# Side-chain changes in an antibody Fv modelled against PrtN

A protein surface that mixes charged side chains, exposed hydrophobic groups and open loop backbone poses a chemical problem: a binder must repay the cost of stripping water from the polar groups while fitting closely against the nonpolar ones. The target here, the pyocin activator protein PrtN from Gammaproteobacteria, presents such a surface. All structures and outcomes below are computed predictions, and no binding has been measured.

Target sequence: MTGRTARNTNNLLSTKAMLAGMFGMKPCIPLDEIATEFLDISIKTAQRKARLNELPFPTFRLGISQKSPWYVNLDDLAIYIDERSSSARKAWQRAMI

Starting Fv: VH: QVQLVQSGAEVKKPGASVKVSCKAFGYTFTDYFIHWVRQAPGQGLEWVGWIDAEYGETRYAQKFQGRVTMTRDTSISTAYMELSRLRSDDTAVYYCARSLGGQALGIASWGQGTMVTVSS VL: DIQMTQSPSSVSASVGDRVTIACQASQYIVNELNWYQQRPGKAPQLLIYKASSLHSGVPSRFSGSGSGTDFTLTINSLQPEDFATYYCQQGYMGILTFGGGTKLEIK

Backbone model:
Amino acid sequence: MTGRTARNTNNLLSTKAMLAGMFGMKPCIPLDEIATEFLDISIKTAQRKARLNELPFPTFRLGISQKSPWYVNLDDLAIYIDERSSSARKAWQRAMI
Amino acid sequence: QVQLVQSGAEVKKPGASVKVSCKAFGYTFTDYFIHWVRQAPGQGLEWVGWIDAEYGETRYAQKFQGRVTMTRDTSISTAYMELSRLRSDDTAVYYCARSLGGQALGIASWGQGTMVTVSS
Amino acid sequence: DIQMTQSPSSVSASVGDRVTIACQASQYIVNELNWYQQRPGKAPQLLIYKASSLHSGVPSRFSGSGSGTDFTLTINSLQPEDFATYYCQQGYMGILTFGGGTKLEIK
């Protein structure tokens, strides 16, 4: 197992740019739009987990209404993606040696 | 304006149970979570758990799993914490507290605390 | 559960001093850390939420910084009323944990 590959801010900047392109260059991404593809859960389950603070990244509402949509900051989602990818690569590398 | 009023002090023997109440005033009870936090004499704060006032869902610290039950009655804006199989190291002030916002993340408003003493 | 290591356990300082209190999480918690003040015989009060956001009514001499695992509460120009115990608290993934506390004594 070699841990020689170092992550740097260029990986995070690339992920942020790709997410920005996917979601219309918005600083906040609606949780409903990422529930199935990024979290493999239903929209209803994602909304419940947001309320319980049981998602692996911070979520928030922009409005004061209990019906206001949930959002995630693009930066926080990018960090989450990069951390998940890094962990998986390390586990894969351990299994291959 | 936000106020949480807790039930009075309790003295219990080891092996008994205690149920502390927490009545909420000055806000819409179902919009927030109620946390329970305890503090043994001269010690730090220890989170016990929370309850989602709207849906009744709960989460407990691992230490209290199997011994604590949190409930609420939305018709009277009241939350409850029941701790069973009491032992002397459960002696503490038990606080109820409202969440900062509509998530289970932070704690903003605290009740006055309820002293629970467990002694033989 | 995530452990929170708070340091120092106590500190003595003079009025007007700058005091820094540290809190370290056992794993990555993003910015899901809050700071509380507790005066003797009183319930705790929220100072800082989400690492750096000042709660309503809290004096601007209080500030928070940090993310990930390492967090800091700073009190600039210490006042006599700041004599209290301070706690950090993480809330990552819906489970809360408090630090052990820092007792601030004013000389």

Residues are numbered sequentially along each chain rather than by an antibody convention. Binder residues are marked VH or VL, and each mutant is compared with the reference, the best design up to that point.

## 1. VH Ala104 to Asp

The predicted outcome of VH Ala104 to Asp for engagement of the target is a large loss. In CDR-H3, the alanine rests against target Leu52 and shares a backbone hydrogen bond with target Arg51. The mutant cannot be placed reliably, plausibly because a carboxylate is costly to bury beside leucine.

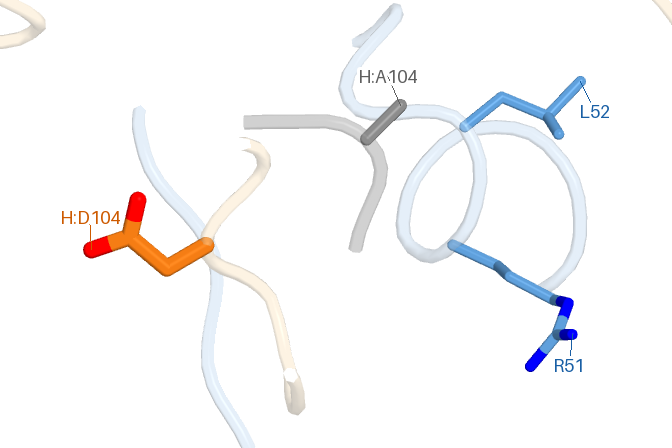
VH Ala104 to Asp overlaid on the reference pose, with the old side chain gray, the new one orange, and target Arg51 and Leu52 blue. These views use one predicted model apiece and draw its polar contacts as dashes; the description keeps to bonds found in a majority of the models.

## 2. VH Arg59 to Ile

The computed binding outcome for VH Arg59 to Ile, relative to the reference, is a large loss. This CDR-H2 arginine forms a salt bridge with target Glu54, despite lying near the like charge of target Arg48. Isoleucine yields no dependable complex, suggesting that the bridge outweighs the repulsion.

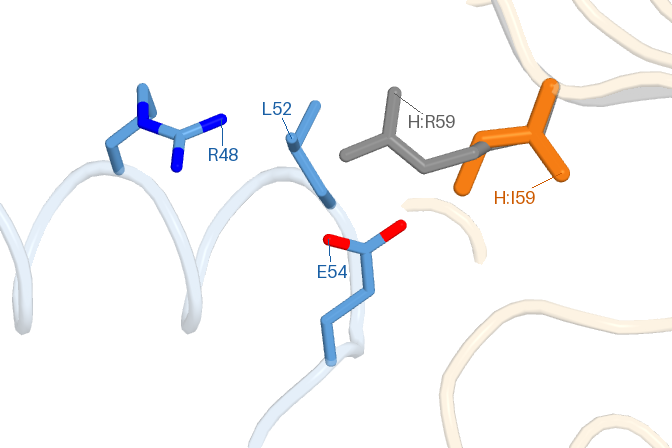
VH Arg59 to Ile overlaid on the reference pose, with target Arg48, Leu52 and Glu54.

## 3. VH Asp52 to Lys

Against the target, VH Asp52 to Lys makes for a far worse predicted binder. The CDR-H2 aspartate pairs with target Arg51, whereas the mutant has no well-defined binding mode. Reversing the charge probably turns attraction into repulsion.

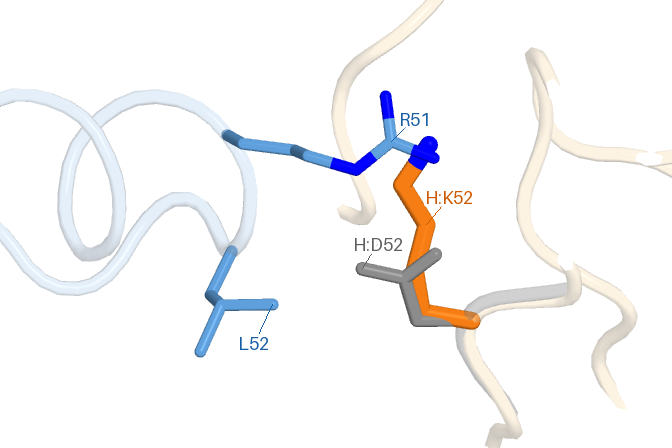
VH Asp52 to Lys overlaid on the reference pose, with target Arg51 and Leu52.

## 4. VH Asp31 to Asn

VH Asp31 to Asn leaves modelled engagement about the same. The CDR-H1 aspartate lies against target Gln66, and asparagine hydrogen-bonds to that residue. Such a bond may merely replace one to water. The starting design remains the reference.

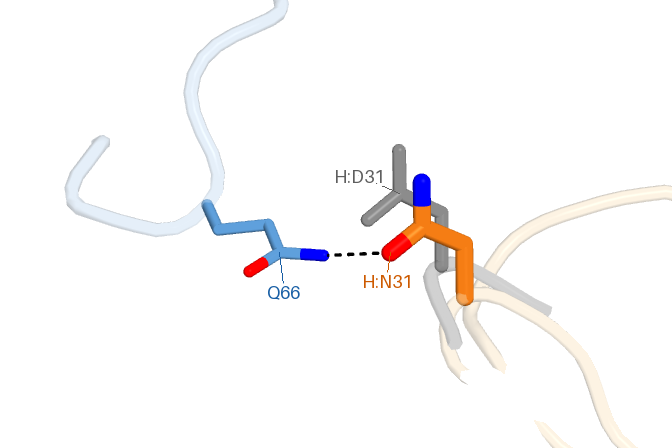
VH Asp31 to Asn beside target Gln66.

## 5. VH Asp52 to Glu

Relative to the reference, the predicted binding outcome for VH Asp52 to Glu is a gain. Both acids form a salt bridge with target Arg51, so the contacts alone do not explain the difference. The extra methylene may let the carboxylate meet the guanidinium group with less strain. The change is carried forward.

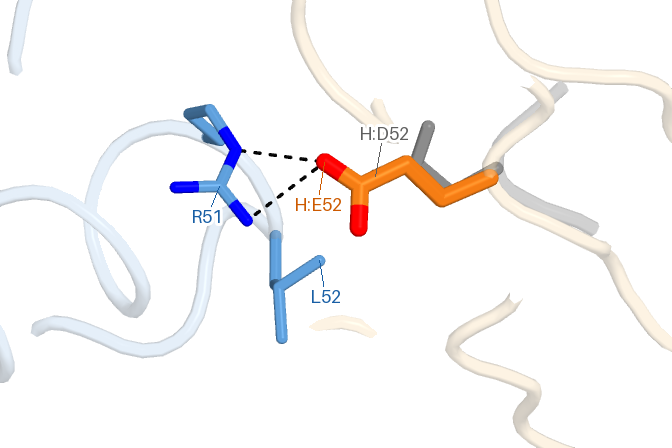
VH Asp52 to Glu with target Arg51 and Leu52.

## 6. VH Ala104 to Pro

VH Ala104 to Pro makes for a better binder in the prediction. Proline, which has no amide hydrogen, gives up the backbone hydrogen bond to target Arg51, but keeps contact with target Leu52 and adds target Asn53. VH Leu105 leaves that asparagine, while VH Glu52 settles against target Arg51. The compact ring plausibly fills the space and stiffens CDR-H3. This mutant becomes the reference.

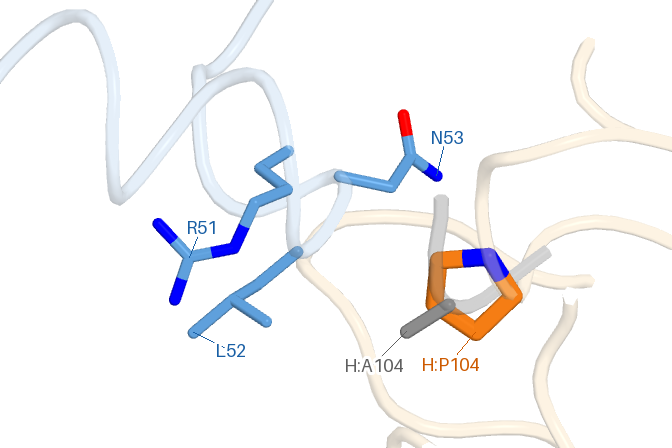
VH Ala104 to Pro with target Arg51, Leu52 and Asn53.

## 7. VH Glu57 to Asp

The computed effect of VH Glu57 to Asp on engagement is negligible. Either CDR-H2 acid pairs with target Arg48 and touches target Leu52, and aspartate also bridges to target Arg51. That arginine already has VH Glu52 as a partner, so another may add little. Glutamate is retained.

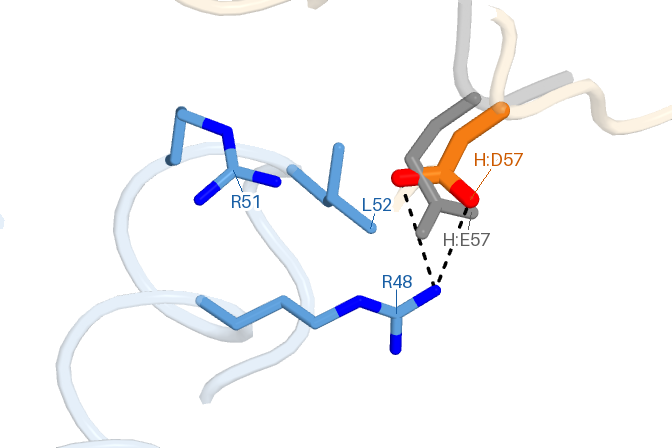
VH Glu57 to Asp with target Arg48, Arg51 and Leu52.

## 8. VH Pro104 to Met

The modelled binding outcome for VH Pro104 to Met is a large loss against the reference. Where proline fits against target Leu52 and Asn53, methionine only grazes the latter. VH Gln103 loses its hydrogen bonds to target Thr59 and the target Ala50 backbone, and VH Glu57 parts from target Arg48. The long side chain seems too large for the site and may displace the loop. Proline stays.

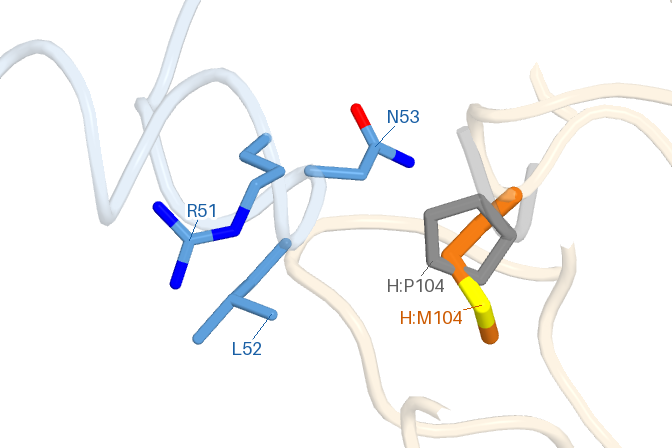
VH Pro104 to Met with target Arg51, Leu52 and Asn53.

## 9. VL Val30 to Phe

Against PrtN, VL Val30 to Phe is predicted to make a better binder. In CDR-L1, valine reaches only target Pro58, whereas phenylalanine also meets target Phe57, Asp76 and Ile79. VL Glu32 gains contact with target Pro58, and VH Gln103 with target Asn53. Covering this largely nonpolar patch apparently outweighs losing the VH Glu57 bridge to target Arg48 and the VL Met93 contact with target Glu54. The change joins the reference.

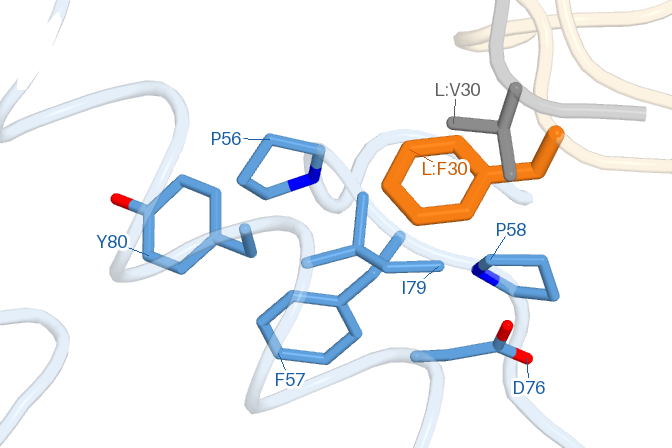
VL Val30 to Phe with target Pro56, Phe57, Pro58, Asp76, Ile79 and Tyr80.

## 10. VL Tyr28 to Trp

The predicted outcome of VL Tyr28 to Trp for engagement is essentially neutral. Either CDR-L1 ring lies on target Ile79, so the larger indole finds no new partner. Elsewhere, VH Glu52 loses its packing against target Arg51, and VH Glu54 its hydrogen bond to target Gln66. Tyrosine is kept.

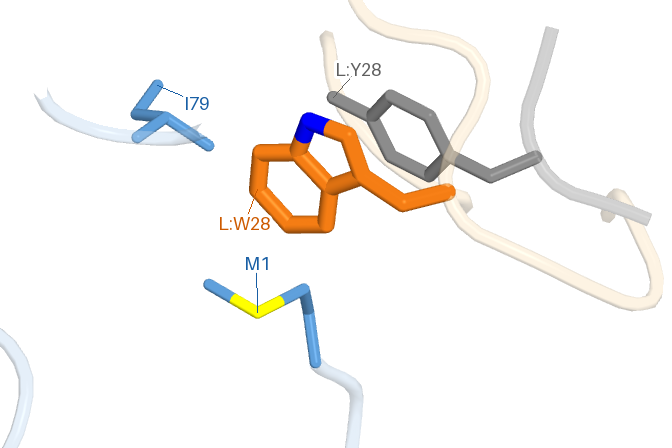
VL Tyr28 to Trp with target Met1 and Ile79.

## 11. VH Thr30 to Ile

Compared with the reference, VH Thr30 to Ile is a wash for computed binding. The CDR-H1 threonine only brushes target Gln66 in the reference, and isoleucine makes no lasting contact. The VH Glu57 bridge to target Arg48 returns, perhaps offsetting the loss of VH Glu52 packing on target Arg51 and of the VH Glu54 bond to target Gln66. The change is not kept.

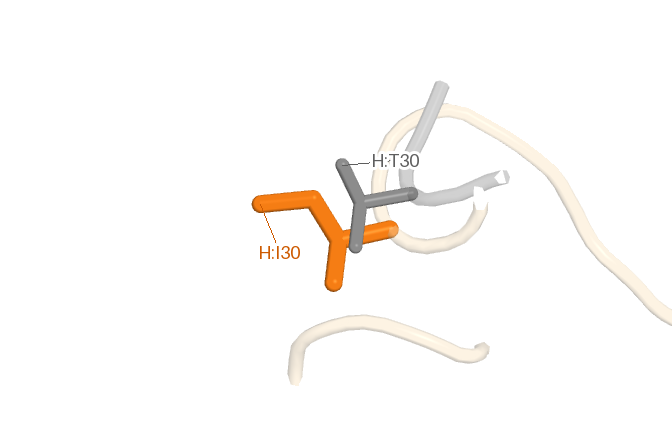
VH Thr30 to Ile, with no target residue near enough to be drawn.

## 12. VL Gly94 to Asn

VL Gly94 to Asn makes for a worse predicted binder. Asparagine preserves this CDR-L3 position's backbone hydrogen bond with target Asn53, packs against that residue and bonds to the target Leu52 backbone. VH Leu105 replaces VH Gln103 against target Asn53, VH Glu57 regains target Arg48, and VH Glu52 loses its packing against target Arg51. These exchanges do not clearly explain the decline; the loop may need glycine's conformational freedom. Glycine stays.

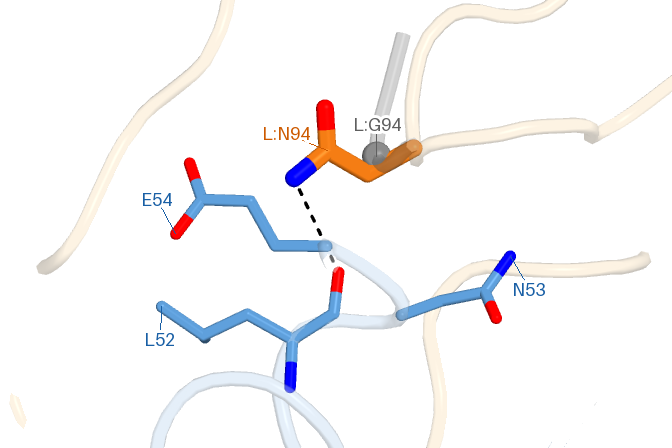
VL Gly94 to Asn with target Leu52, Asn53 and Glu54.

## 13. VL Tyr28 to Phe

VL Tyr28 to Phe has little effect on modelled engagement. The ring still covers target Ile79, while VH Glu57 recovers its bridge to target Arg48 and VH Glu54 loses its bond to target Gln66. The hydroxyl appears dispensable, since all three aromatic residues perform alike. The reference stands.

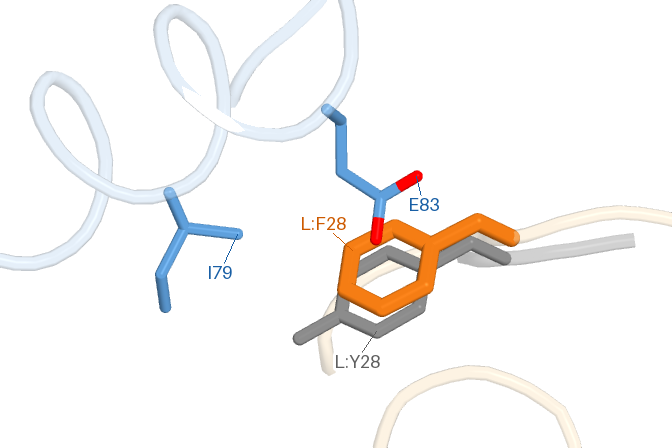
VL Tyr28 to Phe with target Ile79 and Glu83.

## 14. VH Arg59 to Tyr

The expected binding outcome for VH Arg59 to Tyr, set against the reference, is a loss. The salt bridge to target Glu54 dwindles to a glancing contact, and VH Gln103 leaves target Asn53, although VH Glu57 pairs again with target Arg48. As with isoleucine, the missing positive charge is the likely cause. Arginine is retained.

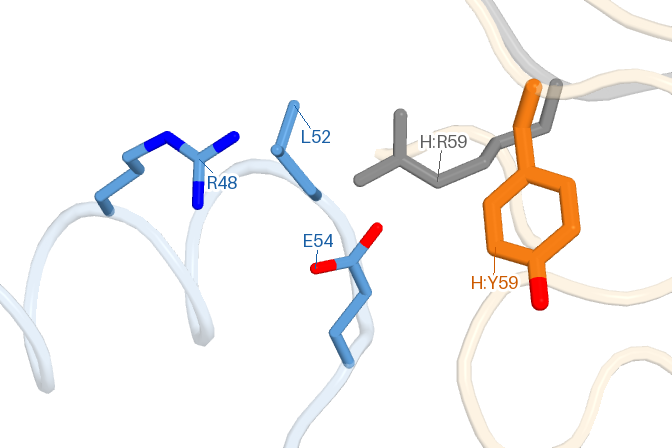
VH Arg59 to Tyr with target Arg48, Leu52 and Glu54.

## 15. VH Glu54 to Leu

Against the target, VH Glu54 to Leu makes for a binder of about the same predicted strength. The CDR-H2 glutamate hydrogen-bonds to target Gln66, which leucine scarcely reaches, so that bond seems to contribute little. The change is not adopted.

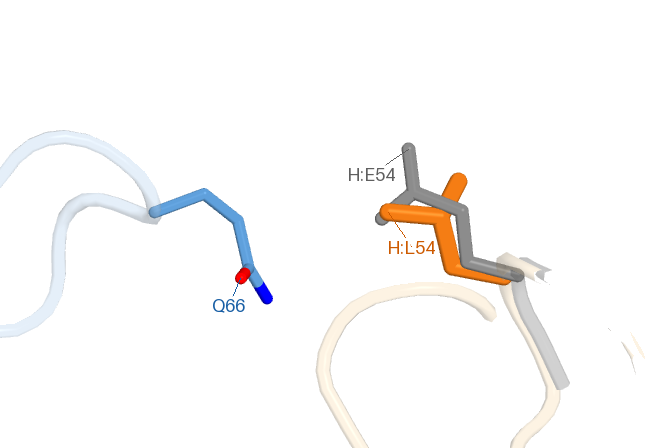
VH Glu54 to Leu beside target Gln66.

## 16. VH Thr30 to His

The computed outcome of VH Thr30 to His for engagement is no appreciable difference. Histidine gives up threonine's marginal contact with target Gln66 and finds no stable partner. As with isoleucine, VH Glu52 packing against target Arg51 and the VH Glu54 bond to target Gln66 lapse without evident cost. The position appears peripheral, and threonine stays.

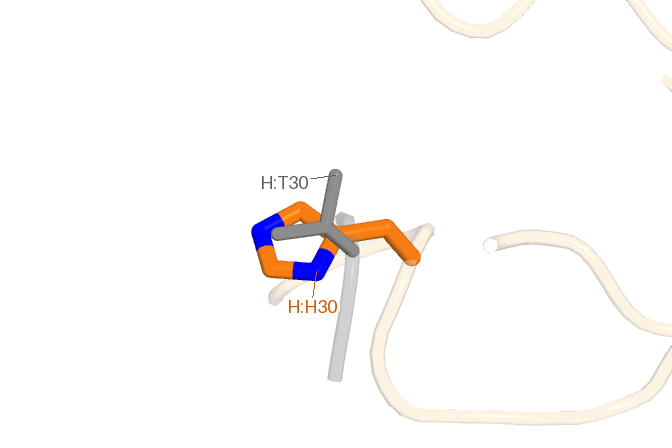
VH Thr30 to His, with no target residue within drawing range.

## The best design and what the site favors

The best design combines VH Asp52 to Glu, VH Ala104 to Pro and VL Val30 to Phe. It is predicted to bind far better than the starting Fv, and its interface is modelled with confidence.

Final Fv: VH: QVQLVQSGAEVKKPGASVKVSCKAFGYTFTDYFIHWVRQAPGQGLEWVGWIEAEYGETRYAQKFQGRVTMTRDTSISTAYMELSRLRSDDTAVYYCARSLGGQPLGIASWGQGTMVTVSS VL: DIQMTQSPSSVSASVGDRVTIACQASQYIFNELNWYQQRPGKAPQLLIYKASSLHSGVPSRFSGSGSGTDFTLTINSLQPEDFATYYCQQGYMGILTFGGGTKLEIK

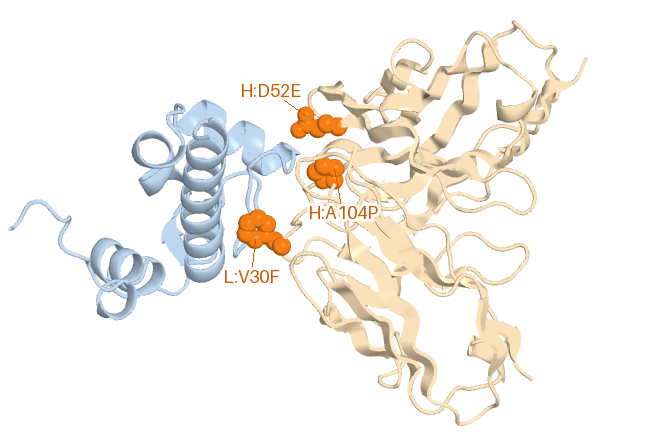
The whole final complex, with the target pale blue, the binder pale orange and the side chains that differ from the start as orange spheres.

The predictions favor complementary charges on either side of target Leu52: an acid at VH 52, preferably glutamate, for target Arg51, and arginine at VH 59 for target Glu54. They also favor a compact nonpolar residue at VH 104, with proline the best tried, phenylalanine at VL 30 over target Phe57, Pro58 and Ile79, and glycine at VL 94 beside target Asn53.

Positions that were never varied also carry the modelled interface. VH Phe33 and Trp50 contact target Leu52, VH Tyr55 lies along target Arg51, and VH Gln103 bonds to target Ala50 and Thr59. VL Glu32 and the CDR-L3 backbone hydrogen-bond to target Asn53, while VL Tyr92 and Met93 cover target Pro56.

The changes tried at VH 30, 31, 54 and 57 and at VL 28 make little predicted difference, even when they add a polar contact. The predictions disfavor a positive charge at VH 52, an uncharged replacement at VH 59, an acidic or long side chain at VH 104, and asparagine in place of glycine at VL 94.